The target is the antitoxin HicB from Actinomycetaceae.

Target sequence: MANEMKTYRVTVTREDGDWLGQCVEYPGALDFAPTLKKLCKGMTDAIILSADLPDDATFNIQLEAGEGLSPEIGTAFAIAKKRLELQEEKARLQEATLRSIHALREEGYSTRDIASALGITAGRVSQLAA

Starting nanobody, numbered sequentially along the chain: QVQLQESGGGLVQAGGSLRLSCAASGGTSSIYDMGWFRQAPGKEREFVAASLSRSSRTYYADSVRGRFTISRDNAKNTVYLEMNSLKPEDTAVYYCAAIKSGALRLRPPRGVDFWGQGTQVTVSS

Predicted starting complex, target first:
Amino acid sequence: MANEMKTYRVTVTREDGDWLGQCVEYPGALDFAPTLKKLCKGMTDAIILSADLPDDATFNIQLEAGEGLSPEIGTAFAIAKKRLELQEEKARLQEATLRSIHALREEGYSTRDIASALGITAGRVSQLAA
Amino acid sequence: QVQLQESGGGLVQAGGSLRLSCAASGGTSSIYDMGWFRQAPGKEREFVAASLSRSSRTYYADSVRGRFTISRDNAKNTVYLEMNSLKPEDTAVYYCAAIKSGALRLRPPRGVDFWGQGTQVTVSS
């Protein structure tokens, strides 16, 4: 069964060549950095401290456009959010597919019929059943 | 080595206002990210407001946004917290905090480099 990772929302603005971020759920988690990649790394550390999480905690950061950013960057952040949702759904589907292949093979269905039932190739069924 | 001294706390009726001051000595406050935190009896110290050294923006906890304003006066080496529309739930000891400039993040109470001694704010109904 696929697990959904916790997601924290970070509102970002831009000032003097830096990205500034504030976590919505933990407003004292603030940072700034010259790139969004570095900002997300710093925000991860700030959230761990603010939420009193283990040092090796993993979670997603969802960027949201703050005041003064163009609508286009906000659209890009929304696309990234949708991309993450689709990746998680894809992972859940792959897990369910594997479980279904194993169950149907135990019931005696052919590789051809399993593939047709799942909407994948017979070669893929054979690969996943190995 | 910067030292922080809060003042301006006291007793005020709900709906009232106070202005807290945090005077810095032994160094300039302008190179630090400055913040206000508060701690009510039996609760953990919580974030109230921040003014980052490299930003013209100010940051607030949701519970105080629109009511509180953080500001700096570099000539006086002092940071202020103007508190308006005070509520009984704002009752707490208020602490000034400084975090060294150049850090990658603003830390919660455990990551603060320098604390003031605190000033009591009591809001009666």
């Amino acid at each position: 069964m696929a697990n959904e990772m916790k997601t924290y929302r970070v509102t970002v603005t831009r000032e003097d060549g830096d990205w500034l971020g504030q976590c919505v759920e933990y407003p004292g988690a603030l940072d700034f950095a010259p790139t969004l990649k570095k900002l997300c790394k710093g925000m991860t550390d700030a959230i761990i401290l603010s939420a009193d999480l283990p040092d090796d905690a993993t979670f997603n950061i969802q960027l949201e456009a703050g005041e003064g950013l163009s609508p286009e960057i906000g659209t890009a952040f929304a696309i990234a959010k949708k991309r993450l949702e689709l990746q998680e759904e894809k992972a859940r589907l792959q897990e369910a597919t594997l479980r279904s292949i194993h169950a149907l093979r135990e019931e005696g269905y052919s590789t051809r019929d399993i593939a047709s039932a799942l909407g994948i190739t017979a070669g893929r069924v054979s690969q996943l059943a190995a | 080595q910067v030292q922080l001294q809060e003042s301006g706390g006291g007793l005020v009726q709900a709906g009232g206002s106070l202005r807290l001051s945090c005077a810095a000595s032994g160094g300039t406050s302008s190179i630090y990210d400055m913040g206000w935190f508060r701690q009510a009896p039996g609760k953990e110290r919580e974030f109230v407001a921040a003014s980052l050294s490299r930003s013209s923006r100010t940051y607030y906890a949701d519970s105080v946004r629109g009511r509180f304003t953080i500001s700096r006066d570099n000539a006086k080496n002092t940071v202020y917290l103007e508190m308006n529309s005070l509520k009984p739930e704002d009752t707490a000891v208020y602490y000034c905090a400084a975090i060294k400039s150049g850090a990658l993040r603003l830390r919660p109470p455990r990551g603060v480099d320098f604390w003031g001694q605190g000033t009591q704010v009591t809001v009666s109904s």

All structures and outcomes here come from comparing computed predictions, not from measurements.

## Candidate 1: Ser55→Lys

As I read the prediction, Ser55→Lys in the binder's CDR2 is a large gain for binding. Serine only hydrogen-bonds to target Glu15. Lysine lies against target Glu15, Asp18, Leu20 and Phe32, and takes over the Asp18 salt bridge from binder Arg54. A long hydrocarbon stem with a positive tip probably suits this partly greasy, partly acidic patch. This candidate becomes the template, the design on which further changes are made.

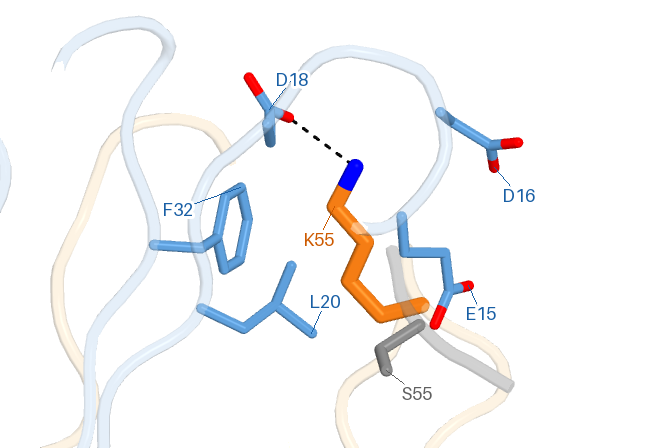
Ser55→Lys, with the old side chain gray, the new one orange, and target Glu15, Asp18, Leu20 and Phe32 blue. Dashes in these pictures mark polar contacts in a single prediction; the text goes by what most predictions agree on, which may be fewer bonds.

## Candidate 2: Arg110→Met

If Arg110→Met is made in CDR3, binding is predicted to be comparable. A salt bridge to target Asp52 gives way to a glancing contact with target Leu49, suggesting that the bridge contributes little. The template keeps arginine.

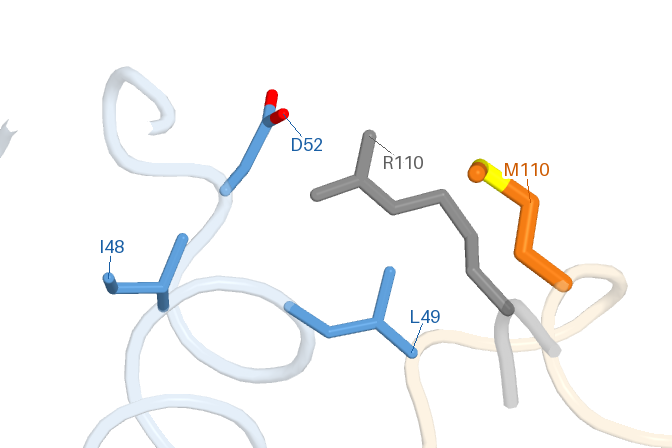
Arg110→Met with target Ile48, Leu49 and Asp52.

## Candidate 3: Arg105→Tyr

The CDR3 variant Arg105→Tyr is modelled as a compromised binder. Arginine forms a salt bridge with Asp45 on a target helix, whereas tyrosine rests on Leu30 in a target strand. The rigid ring may follow the helix less well than a flexible chain. The change is dropped.

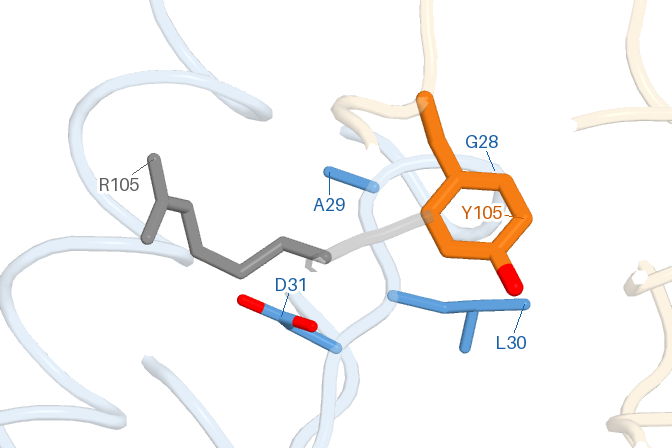
Arg105→Tyr with target Leu30 and Asp31, the old binder overlaid on the new pose.

## Candidate 4: Lys55→Trp/Tyr59→Phe

With Lys55→Trp/Tyr59→Phe in CDR2, predicted affinity falls sharply. In the template, Lys55 pairs with target Asp18, and Tyr59 lies on target Gln22 and Leu30. The candidate cannot be placed reliably, so its contacts are unknown. Trading a charge for a bulky ring is a plausible cause, but this pair alone cannot assign blame. The template stands.

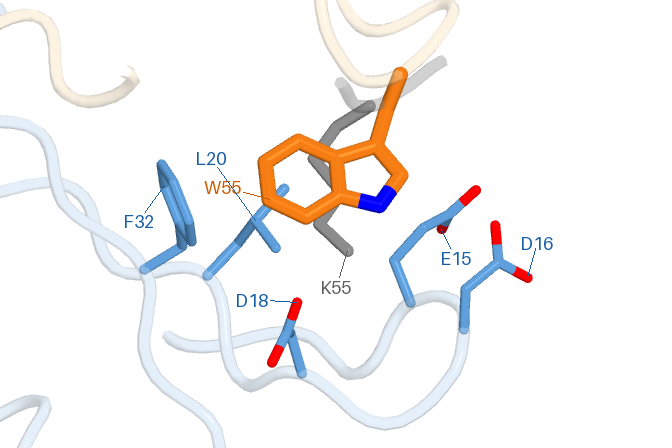
Lys55→Trp with target Glu15, Asp18, Leu20 and Phe32.

## Candidate 5: Tyr59→Phe/Leu104→Ile

Following Tyr59→Phe/Leu104→Ile, the binder is expected to bind more tightly. Without its hydroxyl, the ring at 59 keeps target Gln22 and Leu30 and adds Leu20. In CDR3, Ile104 grazes target Leu30, Asp31 and Phe32, where leucine has no consistent contact.

A more hydrophobic ring may suit the target's leucines, though either change could contribute. Both enter the template. Since Phe59 is tolerated here, tryptophan becomes the likelier cause of the previous loss.

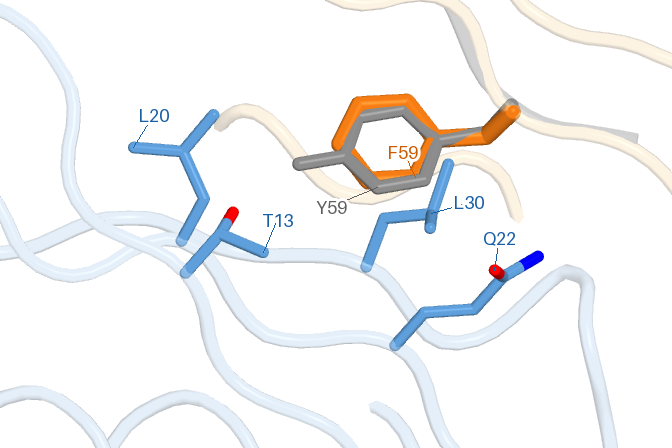
Tyr59→Phe with target Thr13, Leu20, Gln22 and Leu30.

## Candidate 6: Pro108→Val

I read Pro108→Val in CDR3 as a large predicted loss for binding. Proline sits against target Ser50, and with valine no dependable complex emerges. Proline restricts the backbone, so it may hold the loop in a shape that fits the target. It stays in the template.

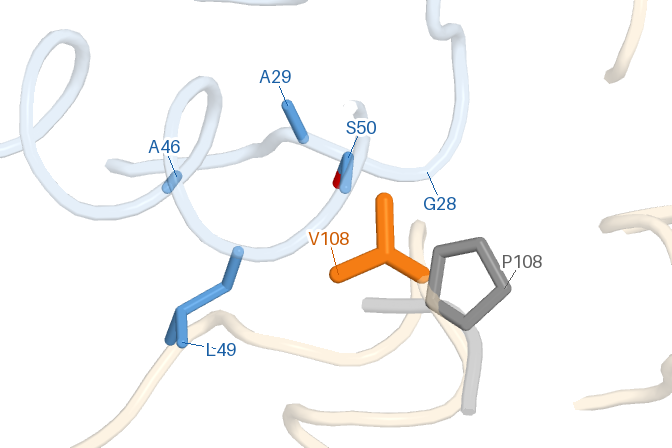
Pro108→Val overlaid on the earlier pose, with target Ala46, Leu49 and Ser50.

## Candidate 7: Arg107→Asn

If Arg107→Asn is made in CDR3, computed binding is much the same. Both side chains lean on target Leu49, although binder Arg105 loses contact with target Asp31. Neither length nor charge seems essential at 107. The template is unchanged.

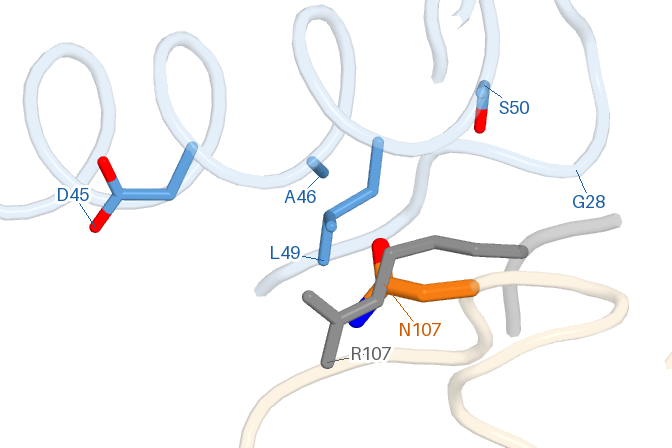
Arg107→Asn with target Ala46, Leu49 and Ser50.

## Candidate 8: Arg105→Gln

Variant Arg105→Gln behaves in prediction like the template. In this template, arginine touches target Ala46 and forms its salt bridge with target Asp31. Glutamine gives up the bridge but stays on the target helix, at Ala46 and Leu49. Set beside the tyrosine result, this suggests that reaching the helix matters more than charge. Arginine is retained.

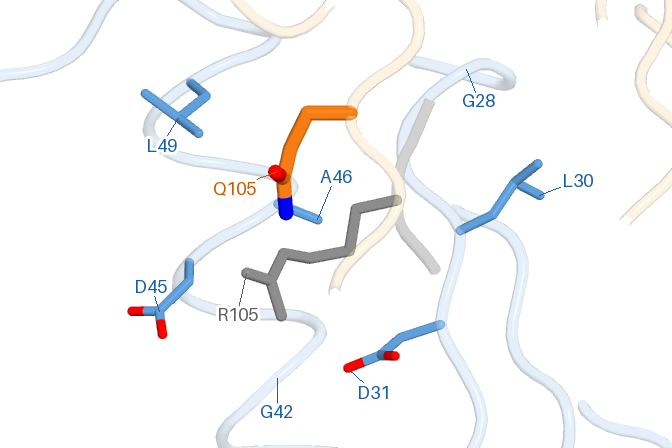
Arg105→Gln with target Asp31, Ala46 and Leu49.

## Candidate 9: Ile104→Phe/Pro108→Lys

In the event of Ile104→Phe/Pro108→Lys, affinity is expected to drop steeply. The template's Ile104 skims the target strand around Asp31, and its Pro108 meets target Ser50, but the candidate finds no convincing placement. Losing proline could be enough, as the valine result suggests, so the effect of phenylalanine is unknown. Neither change is kept.

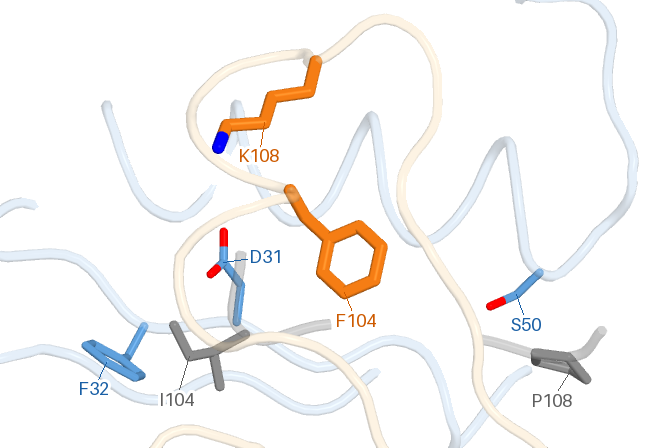
Ile104→Phe/Pro108→Lys overlaid on the earlier pose, with target Asp31, Phe32 and Ser50.

## Candidate 10: Ala50→Val/Phe59→Leu

After Ala50→Val/Phe59→Leu in CDR2, the binder is predicted to bind far less tightly. Both original residues face target Leu30, alanine only lightly, while phenylalanine also covers target Leu20 and Gln22. The new arrangement is too uncertain to interpret. Valine may crowd the site, or leucine may fail to replace the flat ring. Both are discarded.

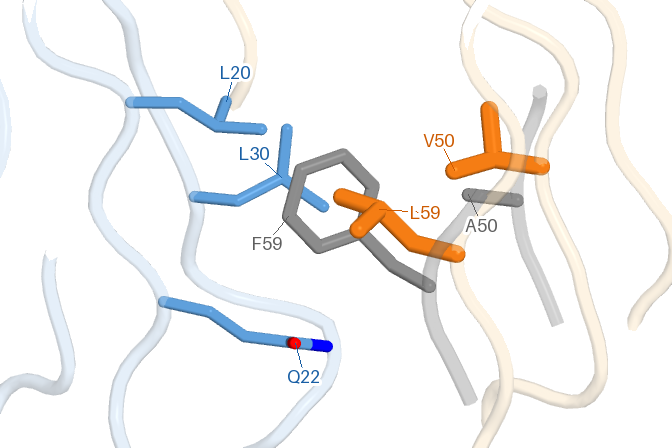
Ala50→Val/Phe59→Leu with target Leu20, Gln22 and Leu30.

## Candidate 11: Arg57→Lys/Phe59→Pro

The way I see it, Arg57→Lys/Phe59→Pro in CDR2 is a major loss for modelled binding. Lysine preserves most of arginine's contacts with target Thr13, Glu15 and Leu20, but not the hydrogen bond to Thr13. Proline retains target Leu30 while losing Leu20 and Gln22, and binder Lys55 also leaves Leu20. Removing the ring and constraining the backbone at 59 looks the likelier cause, though it is not tested alone. The template stands.

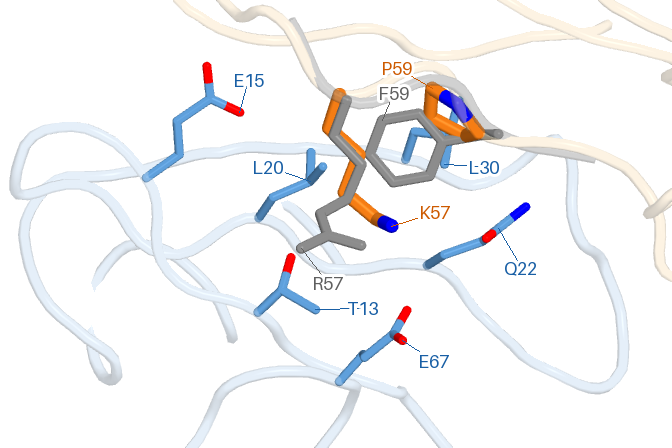
Arg57→Lys/Phe59→Pro with target Thr13, Glu15, Leu20, Gln22 and Leu30.

## Candidate 12: Lys55→Ile

If Lys55→Ile is made, binding is expected to be much poorer. Isoleucine keeps target Leu20 and Phe32 but loses Glu15 and the Asp18 salt bridge. Binder Ser56 also loses its hydrogen bonds to target Glu15. Hydrophobic contact alone appears insufficient at 55, and new salt bridges elsewhere do not compensate. Lysine stays.

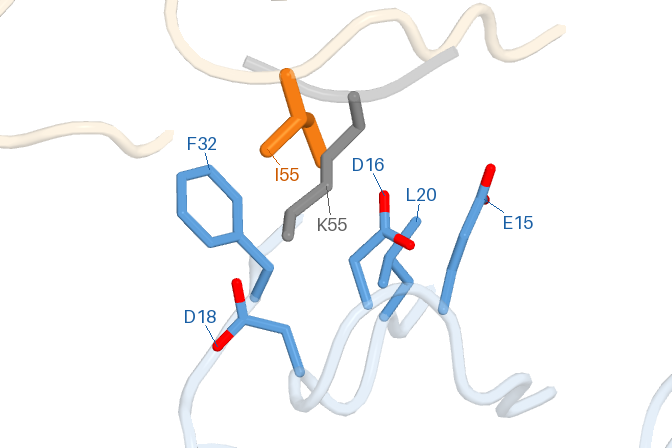
Lys55→Ile with target Glu15, Asp18, Leu20 and Phe32.

## Candidate 13: Ser56→Asp

The CDR2 variant Ser56→Asp is computed to be a severely compromised binder. Serine hydrogen-bonds to target Glu15 through both backbone and side chain, while aspartate finds no lasting partner. Binder Lys55 also leaves Glu15, and binder Arg57 swaps its backbone bond there for a salt bridge. Repulsion between the negative charges probably unsettles the loop. The template keeps serine.

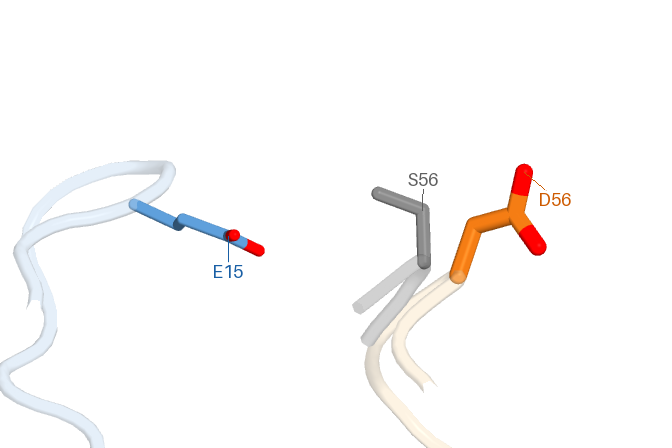
Ser56→Asp with target Glu15.

## Candidate 14: Arg110→Phe

With Arg110→Phe, predicted affinity stays about where it is. Like methionine, phenylalanine forfeits the salt bridge to target Asp52 and only brushes target Leu49. That such different side chains fare alike points to a permissive position. The change is not carried forward.

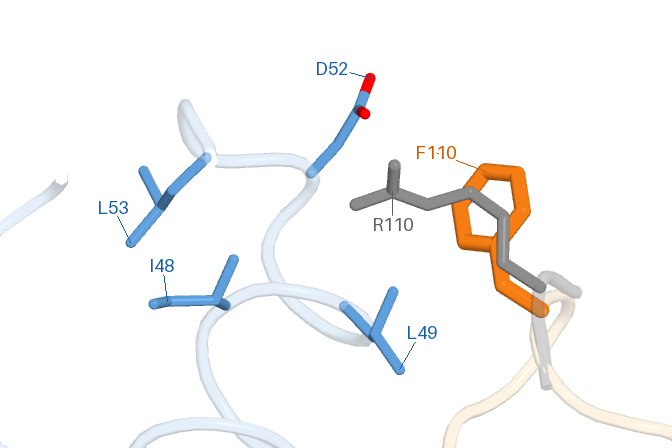
Arg110→Phe with target Ile48, Leu49, Asp52 and Leu53.

## Candidate 15: Ile104→Leu

Following the reversion Ile104→Leu, the binder is expected to bind about as tightly as the template. Leucine settles on target Leu30, replacing isoleucine's faint contacts along that strand, and binder Leu106 gains hydrogen bonds to target Gly28 and Ser50. Undoing this half of candidate 5 has little effect, so Phe59 probably accounts for that gain. The template keeps Ile104.

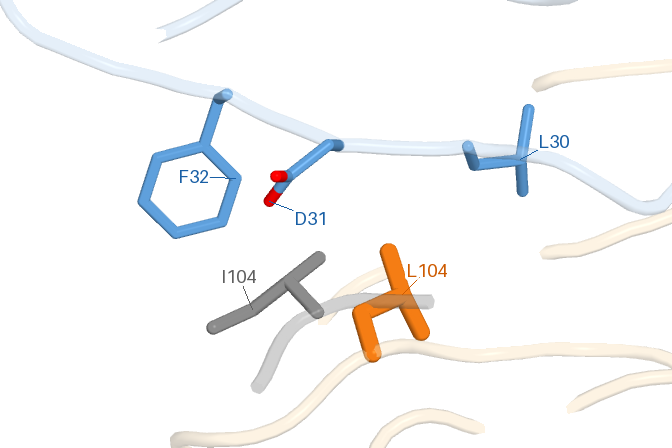
Ile104→Leu with target Leu30, Asp31 and Phe32.

## Candidate 16: Lys55→Ser

I take the reversion Lys55→Ser to be a large loss for predicted binding. Serine touches only target Phe32, giving up Glu15, Leu20 and the Asp18 salt bridge, and binder Ser56 again loses its bonds to target Glu15. Together with the isoleucine result, this suggests that position 55 needs both reach and positive charge. Lysine remains.

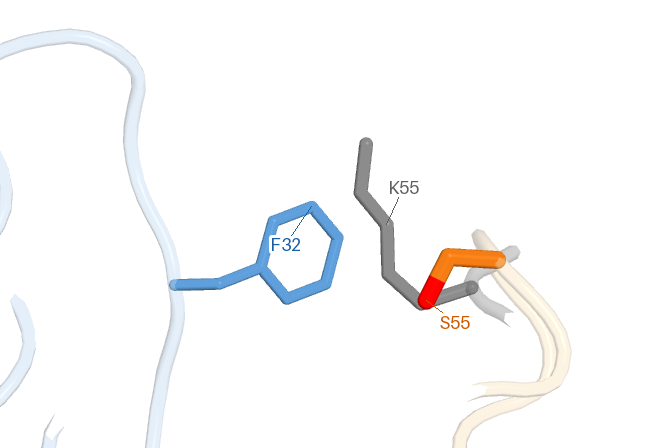
Lys55→Ser with target Phe32, the old binder overlaid on the new pose.

## Candidate 17: Arg57→Tyr

If Arg57→Tyr is made, binding is predicted to be better. Arginine contacts target Thr13, Glu15 and Leu20. Tyrosine leaves Thr13 and spreads over target Glu15, Asp18, Leu20 and Phe32, hydrogen-bonding to Asp18 and the Glu15 backbone. Binder Lys55 cedes much of its packing but keeps its salt bridge, while CDR3 gains contacts with target Gly28, Ser50 and Asp55.

The ring probably covers the hydrophobic surface while its hydroxyl satisfies the polar rim. This candidate becomes the template.

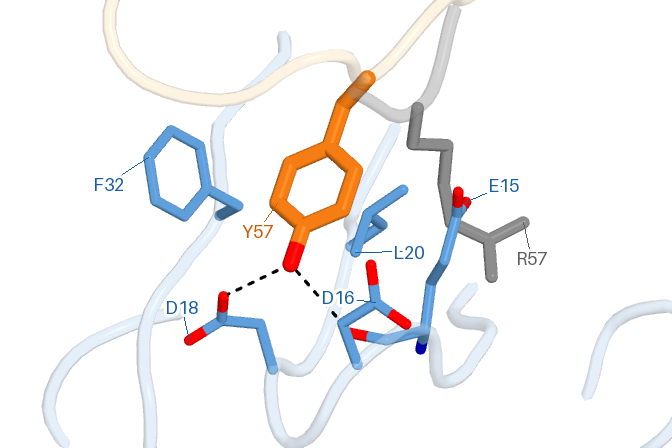
Arg57→Tyr with target Glu15, Asp18, Leu20 and Phe32, the old binder overlaid on the new pose.

## What the predictions favor

The best design is candidate 17, which carries Ser55→Lys/Arg57→Tyr/Tyr59→Phe/Leu104→Ile. It is predicted to bind far better than the starting nanobody, with moderate confidence in the modelled interface.

Final sequence: QVQLQESGGGLVQAGGSLRLSCAASGGTSSIYDMGWFRQAPGKEREFVAASLSRKSYTFYADSVRGRFTISRDNAKNTVYLEMNSLKPEDTAVYYCAAIKSGAIRLRPPRGVDFWGQGTQVTVSS

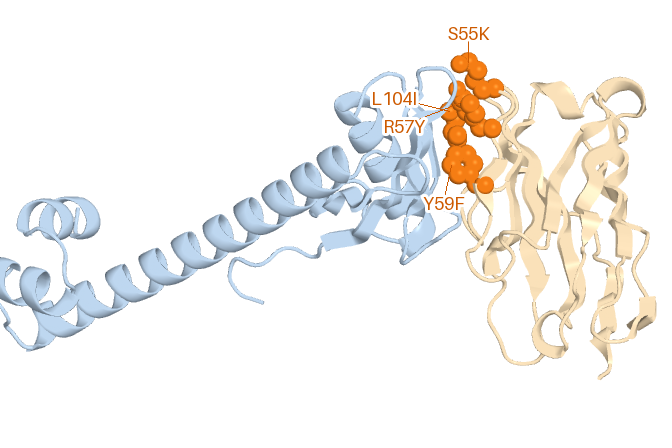
The final complex, with the target pale blue, the binder pale orange, and side chains that differ from the start as orange spheres.

The predictions favor a CDR2 that covers the target's hydrophobic Leu20, Leu30 and Phe32 while pairing with its acidic Glu15 and Asp18. On the binder, that means a long, positive lysine at 55, a small hydrogen-bonding serine at 56, a ring with a hydroxyl at 57 and a plain aromatic ring at 59. Framework Phe47 extends the contact over target Pro27, Gly28 and Leu30, though it is never varied.

The binder's CDR3 meets the target helix around Leu49 and is more forgiving, provided Pro108 stays. Leucine at 104, glutamine at 105, asparagine at 107, and methionine or phenylalanine at 110 each leave predicted binding about level.

The changes to avoid in the binder are replacing Lys55 or Pro108, putting a negative charge at 56, and placing tyrosine at 105. Removing the ring at 59 also looks costly, although that evidence comes only from paired changes.